# Designing a nanobody against a TT1751-like protein

Target, a TT1751-like protein from Agaricales: MHNNAKQASTTPADLSTNPPSPTTTMSKSVTNFTGQLVTFTTSVPYAEVITRLETALHKETSSAKWFPAMRAAKSKEDVEKALHDIIGNDDFIYFLQLPMHWVNFFKPGTGSVIVYVIGNPVIAQTMMVEDIRVAFNIPPRILVVGKENGQGTEIHYHLPSAVYAIDDNPALKTAALILDEKLEAFIRKITAESSM

Starting nanobody, numbered sequentially along the chain: QVQLQESGGGLVQAGGSLRLSCAASAALSRLVEMGWYRQAPGKERAAAAAALSSGRTYAADSVKGRFTISRDNAKNTVYLQMNSLKPEDTAVYYCAAVGYYSWGKYYWGQGTQVTVSS

Predicted starting complex, target first:
Amino acid sequence: MHNNAKQASTTPADLSTNPPSPTTTMSKSVTNFTGQLVTFTTSVPYAEVITRLETALHKETSSAKWFPAMRAAKSKEDVEKALHDIIGNDDFIYFLQLPMHWVNFFKPGTGSVIVYVIGNPVIAQTMMVEDIRVAFNIPPRILVVGKENGQGTEIHYHLPSAVYAIDDNPALKTAALILDEKLEAFIRKITAESSM
Amino acid sequence: QVQLQESGGGLVQAGGSLRLSCAASAALSRLVEMGWYRQAPGKERAAAAAALSSGRTYAADSVKGRFTISRDNAKNTVYLQMNSLKPEDTAVYYCAAVGYYSWGKYYWGQGTQVTVSS
Repeated sequence: MHNNAKQASTTPADLSTNPPSPTTTMSKSVTNFTGQLVTFTTSVPYAEVITRLETALHKETSSAKWFPAMRAAKSKEDVEKALHDIIGNDDFIYFLQLPMHWVNFFKPGTGSVIVYVIGNPVIAQTMMVEDIRVAFNIPPRILVVGKENGQGTEIHYHLPSAVYAIDDNPALKTAALILDEKLEAFIRKITAESSM
Repeated sequence: QVQLQESGGGLVQAGGSLRLSCAASAALSRLVEMGWYRQAPGKERAAAAAALSSGRTYAADSVKGRFTISRDNAKNTVYLQMNSLKPEDTAVYYCAAVGYYSWGKYYWGQGTQVTVSS
């Protein structure tokens, strides 16, 4: 049999008999995990805790320089340099804050309430390269609450290892545990009571 | 700048025990984490166990209950007690540490061979 069909076999059948596999259109999945909420309670007044926190985060310099430096950055080295220029060898930089004082308009007596978003992109990438979903929680959110009648301060945060390492990934788990230690040390420093 | 020196590797029969030591050139109070990674032939280096400055410990599921990590702050040394050893534990074991002033960078020892014969 002479096969002249090679030239004629670019047929509509290739287009009509094998529709493209549908891409996934929309889907939802749910992963359950157990989080841990860490709470520090201190007699240090709220305003002092805020001052210590903002100083330790280099807020004034960071507010001026961080986002412009990130828009200009073109390499890992640019990111590292920008961080060192702002925070030296400290672990955490200030990103933003969310004032929550308005809750007192709905529930008087709640006290002073604010959330800080802090982090370090060089630390963060050690975890984000393992699971990009970490990016949602990796800037730790630090809730600071002044106790009623000015009687000290509470700081709350979700434990990084409990909310980042959802899947069994040892590299992610160990990196998140290191962040747990660094964050705890940072919070202990800003909540430290004098003359204990 | 932190130097790590492992010792205690060797050949052991399945079911046996070994104790690894890792001495650090810096006080353990300057280290947020110190522990052990292992690399089996043809595999990537993976965390086996770690001790954190808070006293918390981590152990991979494959070694949990068999490996115990401990520290001696006076000697700047971390120990890995490995019990009920299996042939699958055969690997080069690396001591590793992270300092408080590093951003996720590890210091590594040269490694010590552990071989578990069947």

All structures and effects on binding described here are computed predictions, not measurements.

## Candidate 1

In the starting binder, the first reference, CDR2 Tyr58 lies against target Lys173, Thr174 and Leu177, while the backbone of CDR3 Ser102 hydrogen-bonds to target Lys182. What follows from mutating Tyr58 to Ser and Ser102 to Lys?

Result: The pair is predicted to destabilize the complex greatly, and no reliable pose emerges. Losing the ring or placing lysine near target Lys182 could each be responsible.

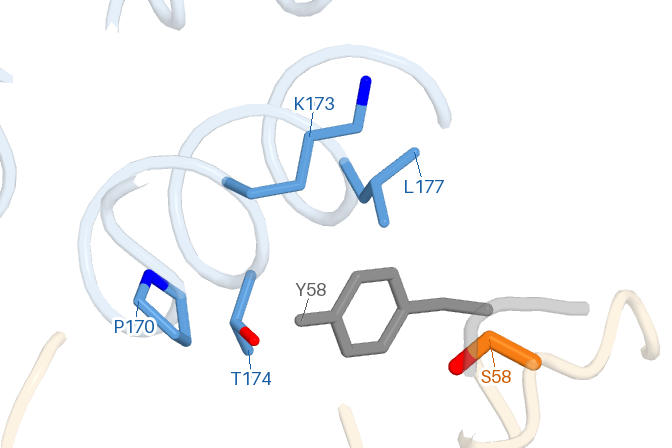
Binder Tyr58 (gray) to Ser (orange), with target Lys173, Thr174 and Leu177 (blue). These views use one predicted model apiece and draw its polar contacts as dashes; the description keeps to bonds found in a majority of the models.

## Candidate 2

With the same contacts at stake, how does the binder fare with Tyr58 to Thr and Ser102 to Gln?

Result: The modelled interaction gets much weaker, again without a dependable pose. Glutamine is neutral, so added charge cannot explain both losses. The missing ring is a common suspect, though neither candidate isolates it.

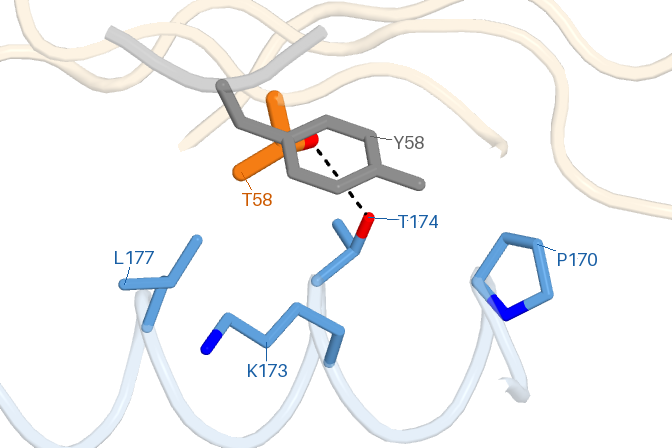
Binder Tyr58 to Thr, beside target Lys173, Thr174 and Leu177.

## Candidate 3

Binder Ser54 in CDR2 hydrogen-bonds to target Glu181 through backbone and side chain, and Val98 in CDR3 touches target Ile178. What do Ser54 to Tyr and Val98 to Pro do?

Result: They are predicted to impair binding severely, leaving the binder's placement uncertain. Tyrosine may disrupt the bonding to Glu181, or proline may distort CDR3.

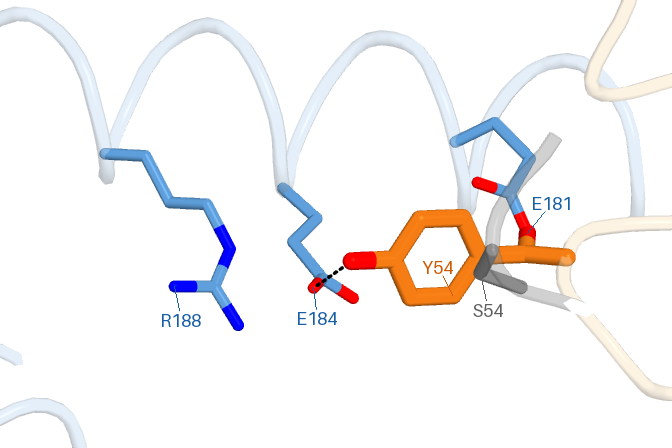
Binder Ser54 to Tyr, near target Glu181, Glu184 and Arg188.

## Candidate 4

What if the binder's only mutation is Ser54 to Phe, removing the hydroxyl that bonds to target Glu181?

Result: This is predicted to destabilize the complex greatly, so the start remains the reference. With no trustworthy pose, one can only infer that a ring fails to make up for serine's bonding in this sequence context.

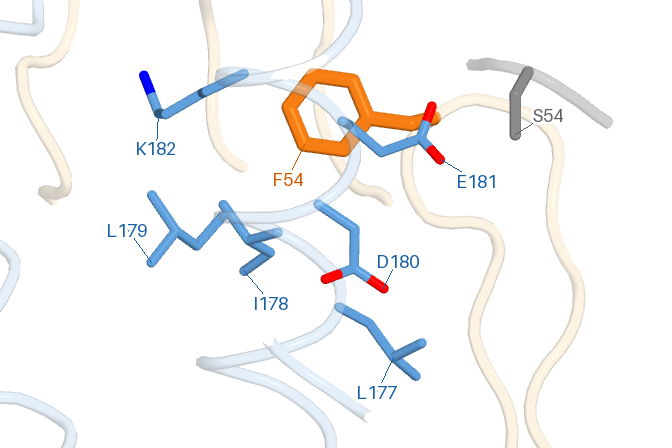
Binder Ser54 to Phe, overlaid on the reference pose by target Leu177 through Lys182.

## Candidate 5

Binder Tyr101 in CDR3 only grazes target Asn89 and Lys182. What is the effect of Tyr101 to Gly?

Result: The mutation is predicted to improve binding, and this candidate becomes the reference. The Gly101 backbone hydrogen-bonds to Asp91 in a target loop. Binder Val32 and Tyr100 now rest against target Lys182, although Tyr100 loses its backbone bond there and CDR2 sheds some packing. Glycine's flexibility probably helps CDR3 approach the loop.

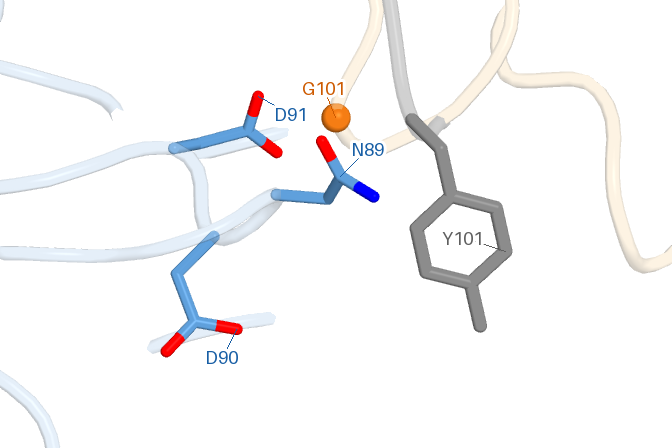
Binder Tyr101 to Gly, with target Asn89, Asp90 and Asp91.

## Candidate 6

Both the backbone and hydroxyl of binder Ser53, in CDR2, hydrogen-bond to target Glu181. How does Ser53 to Ile compare?

Result: The modelled interaction becomes far weaker, with no convincing pose. Isoleucine's branched hydrocarbon cannot hydrogen-bond to a carboxylate and may also crowd it.

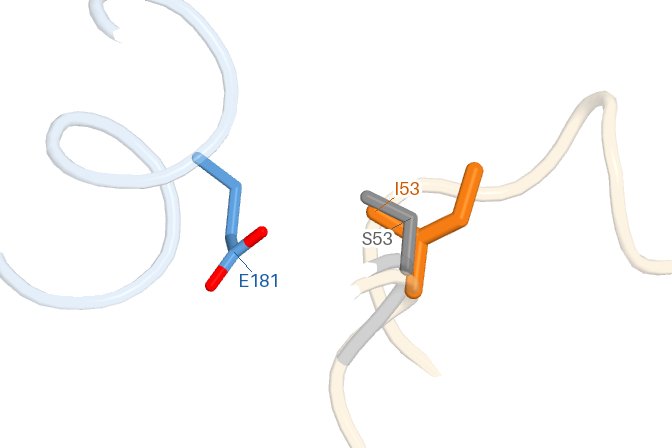
Binder Ser53 to Ile, next to target Glu181.

## Candidate 7

Binder Val98 contacts target Ile178, and the backbone of binder Ser102 bonds to target Lys182. What comes of Val98 to Ala with Ser102 to Gly?

Result: Together they are predicted to impair binding. Ala98 has no lasting contact, and Gly102 bonds to target Asn89 instead. Binder Trp103 gains target Glu80, Gly88 and Asp91 but leaves Ile123, suggesting that CDR3 shifts to a less favorable position.

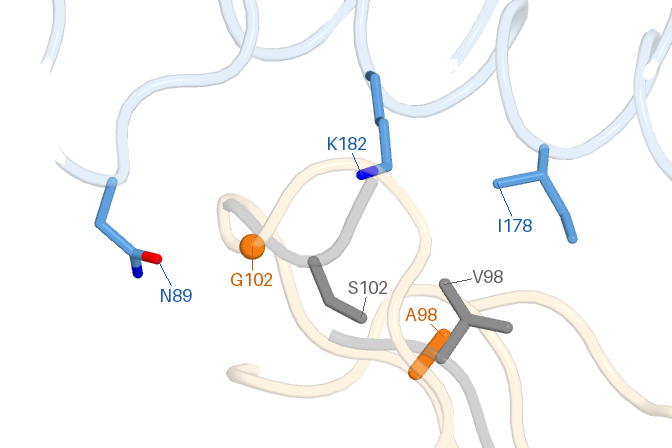
Binder Val98 to Ala and Ser102 to Gly, with target Asn89, Ile178 and Lys182.

## Candidate 8

Binder Val32 in CDR1 nestles against target Ile178, Glu181 and Lys182. What does the extra carbon of Val32 to Ile do?

Result: It is predicted to destabilize the complex greatly. Ile32 keeps the same partners and CDR2 gains packing, but binder Tyr100 loses target Lys182, and binder Gly101 loses its bond to target Asp91. The added bulk may displace CDR3.

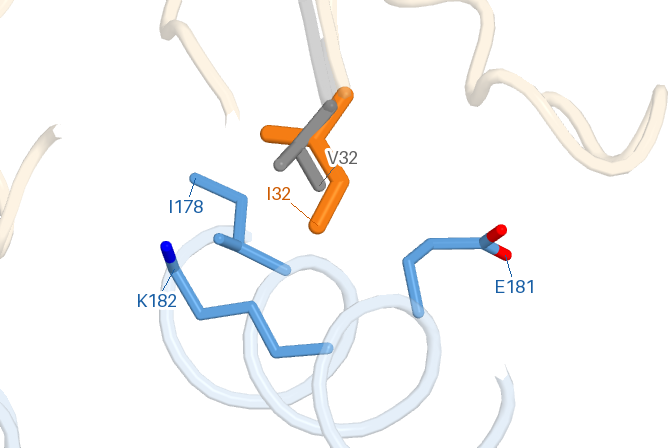
Binder Val32 to Ile, among target Ile178, Glu181 and Lys182.

## Candidate 9

Binder Ser54 bonds to target Glu181, while in CDR3, Gly99 skims target Lys182 and the Ser102 backbone bonds to it. What happens with Ser54 to Phe, Gly99 to Ser and Ser102 to Gly?

Result: The modelled interaction gets stronger, and all three mutations join Gly101 in the reference. Phe54 spreads over target Glu181, Glu184, Ala185 and Arg188, plausibly covering the hydrocarbon parts of their side chains. Positions 99 and 102 keep their contacts, while binder Ser53 trades its side-chain bond to Glu181 for packing. Since Phe54 alone fares poorly in candidate 4, its value seems to depend on CDR3, perhaps on Gly101.

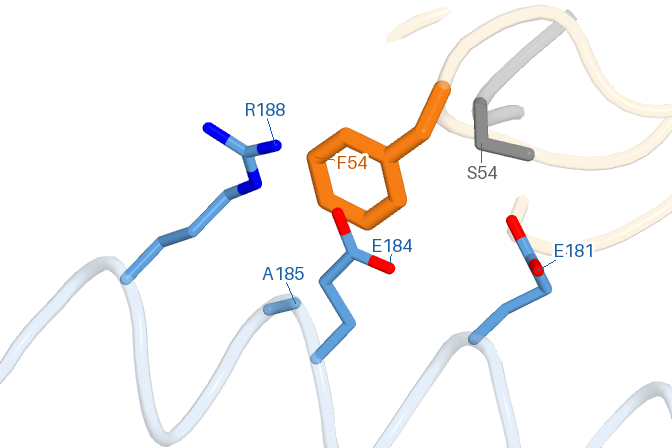
Binder Ser54 to Phe, with target Glu181, Glu184, Ala185 and Arg188.

## Candidate 10

Binder Glu33 in CDR1 and Val98 in CDR3 both touch target Ile178. How do Glu33 to Met and Val98 to Ala affect the complex?

Result: They are predicted to stabilize it greatly, and both enter the reference. Met33 lies against Ile178, which Ala98 hardly reaches. Binder Leu52 regains target Leu177, and binder Ser53 and Phe54 gain hydrogen bonds to target Glu181. Methionine probably suits the nonpolar isoleucine better than a charged glutamate does, but its share cannot be separated from alanine's.

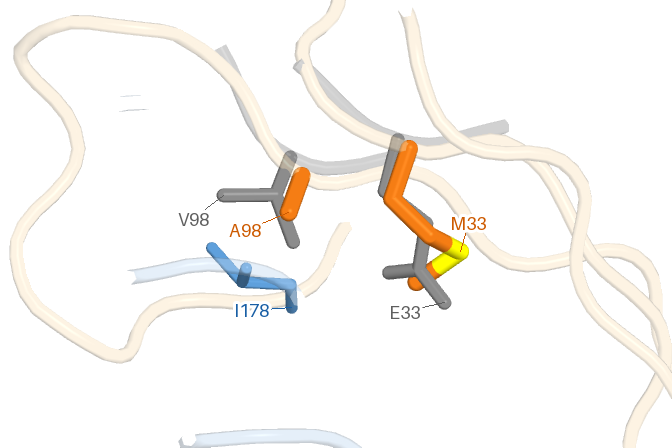
Binder Glu33 to Met and Val98 to Ala, around target Ile178.

## Candidate 11

Binder Tyr106 in CDR3 also leans on target Ile178. What does Tyr106 to Asn change?

Result: Predicted binding is essentially unchanged, and the reference keeps Tyr106. Asn106 makes no persistent contact, and binder Arg56 loses its packing with target Asp180 and its salt bridge to Glu181. These contacts appear dispensable here.

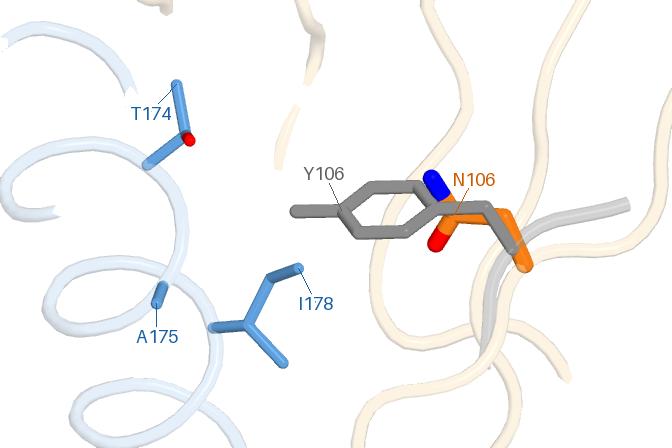
Binder Tyr106 to Asn, near target Thr174, Ala175 and Ile178.

## Candidate 12

Binder Phe54 covers target Glu181, Glu184, Ala185 and Arg188. How does Phe54 to Ile fare?

Result: The modelled interaction weakens. Ile54 retains the backbone bond to Glu181 and touches both glutamates, but misses Ala185 and Arg188. The ring's longer reach along this helix probably matters.

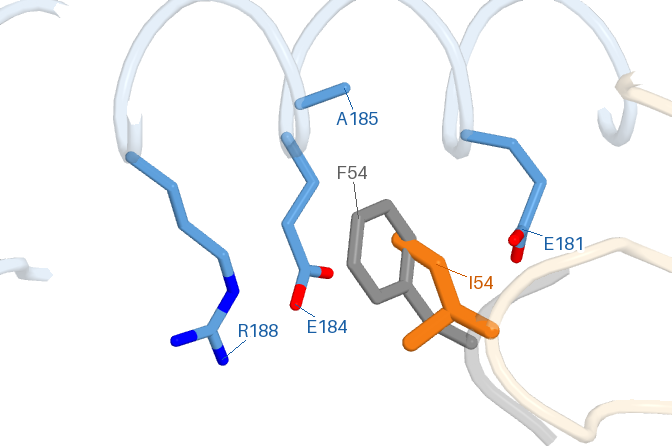
Binder Phe54 to Ile, with target Glu181, Glu184, Ala185 and Arg188.

## Candidate 13

Binder Leu52 in CDR2 contacts target Leu177 and Glu181. In CDR3, Gly102 bonds to target Lys182 and Gly104 brushes target Thr126. What follows from Leu52 to Phe, Gly102 to Lys and Gly104 to Leu?

Result: The combination is predicted to impair binding. Phe52 adds target Ile178, Leu104 meets target Thr126 and Ile178, and the Lys102 backbone switches to target Asn89. Binder Arg56 lets go of target Asp180, and binder Trp103 leaves target Ile87 for Glu80, Gly88 and Asp91. As in candidate 7, rearrangement may cost more than the new contacts return.

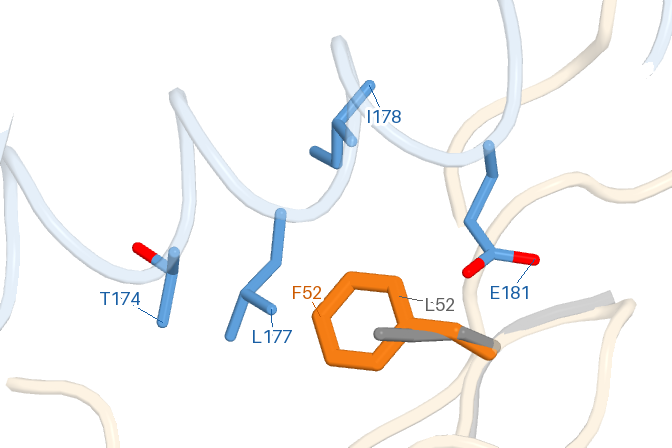
Binder Leu52 to Phe, beside target Leu177, Ile178 and Glu181.

## Candidate 14

Binder Tyr58 rests on target Lys173, Thr174 and Leu177. What does Tyr58 to Lys do on its own?

Result: It is predicted to destabilize the complex. Lys58 keeps only Leu177. Despite new contacts elsewhere, binder Leu52 loses that leucine, and binder Ser53 and Phe54 lose hydrogen bonds to target Glu181. The ring likely helps seat CDR2, and target Lys173 may repel another lysine.

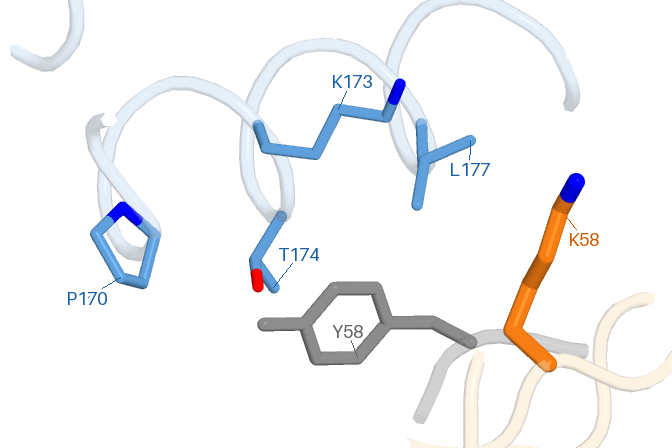
Binder Tyr58 to Lys, with target Lys173, Thr174 and Leu177.

## Candidate 15

Between them, binder Val32 and Leu52 touch target Leu177, Ile178, Glu181 and Lys182, and binder Gly102 bonds to that lysine. What about Val32 to Tyr, Leu52 to Tyr and Gly102 to Glu?

Result: The modelled interaction gets far weaker, and the binder cannot be placed reliably. Crowding is plausible, since even isoleucine is poorly tolerated at position 32, but any of the mutations could contribute.

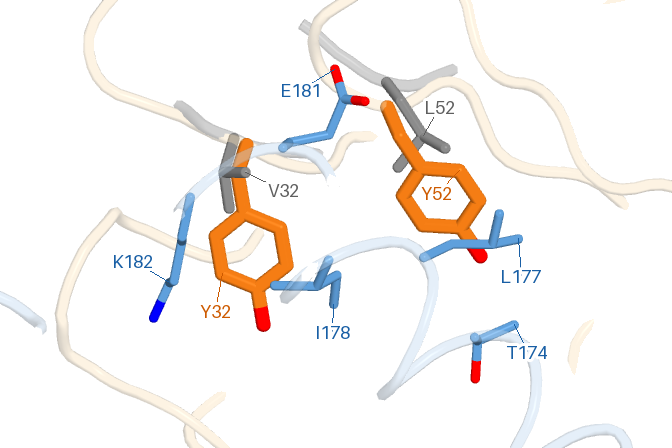
Binder Val32 to Tyr and Leu52 to Tyr, overlaid on the reference pose by target Leu177, Ile178, Glu181 and Lys182.

## Candidate 16

Binder Arg56 in CDR2 forms salt bridges with target Asp180 and Glu181, and binder Gly102 bonds to target Lys182. Trp103 in CDR3 sits among target Leu83, His84, Ile87, Asn120, Val122 and Ile123, hydrogen-bonding to the Asp90 backbone. What do Arg56 to Leu, Gly102 to Glu and Trp103 to Leu do?

Result: They are predicted to impair binding severely, and the reference stands. No credible pose remains to explain why, though lost salt bridges, a stiffer loop and an underfilled tryptophan site are all possible causes.

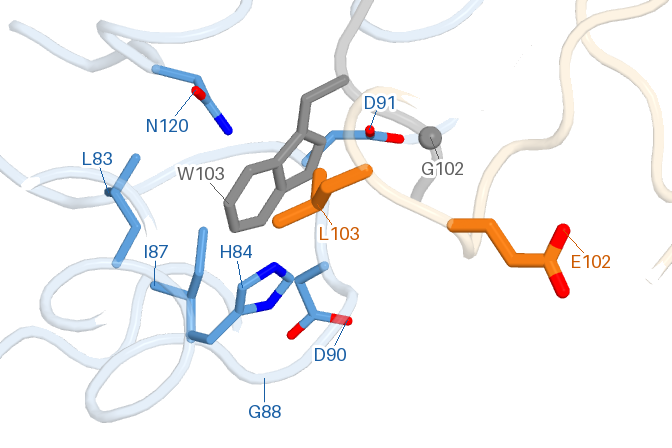
Binder Trp103 to Leu and Gly102 to Glu, overlaid on the reference pose by target Leu83, His84, Ile87, Asp90 and Asn120.

## What the target wants

The best design is candidate 10, predicted to bind far better than the start. It carries Glu33 to Met, Ser54 to Phe, Val98 to Ala, Gly99 to Ser, Tyr101 to Gly and Ser102 to Gly.

Final sequence: QVQLQESGGGLVQAGGSLRLSCAASAALSRLVMMGWYRQAPGKERAAAAAALSFGRTYAADSVKGRFTISRDNAKNTVYLQMNSLKPEDTAVYYCAAASYGGWGKYYWGQGTQVTVSS

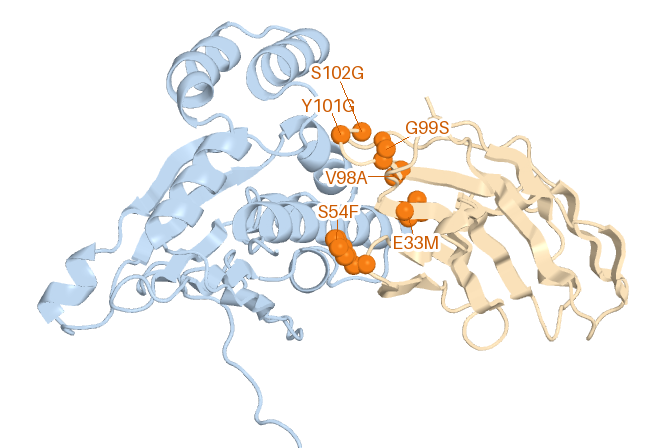
The final complex, with the target pale blue, the binder pale orange and the mutated side chains as orange spheres.

The predictions favor closely fitted nonpolar side chains around target Leu177 and Ile178: binder Val32, Leu52 and Met33, the last tested only with Ala98. Along the same helix, they favor Ser53 bonding to target Glu181 and aromatic rings at binder positions 58 and 54, the latter only with the altered CDR3. Binder Arg56 offers positive charge to target Asp180 and Glu181.

In CDR3, the models favor glycine at 101, backbone bonds to target Asp91 and Lys182, and Trp103 against the largely hydrophobic patch around target Ile87 and Ile123, although neither Trp103 nor Arg56 is tested alone. They argue against extra bulk at binder position 32, a branched hydrophobe at 53, losing the ring at 58, and combinations that draw position 102 away from target Lys182.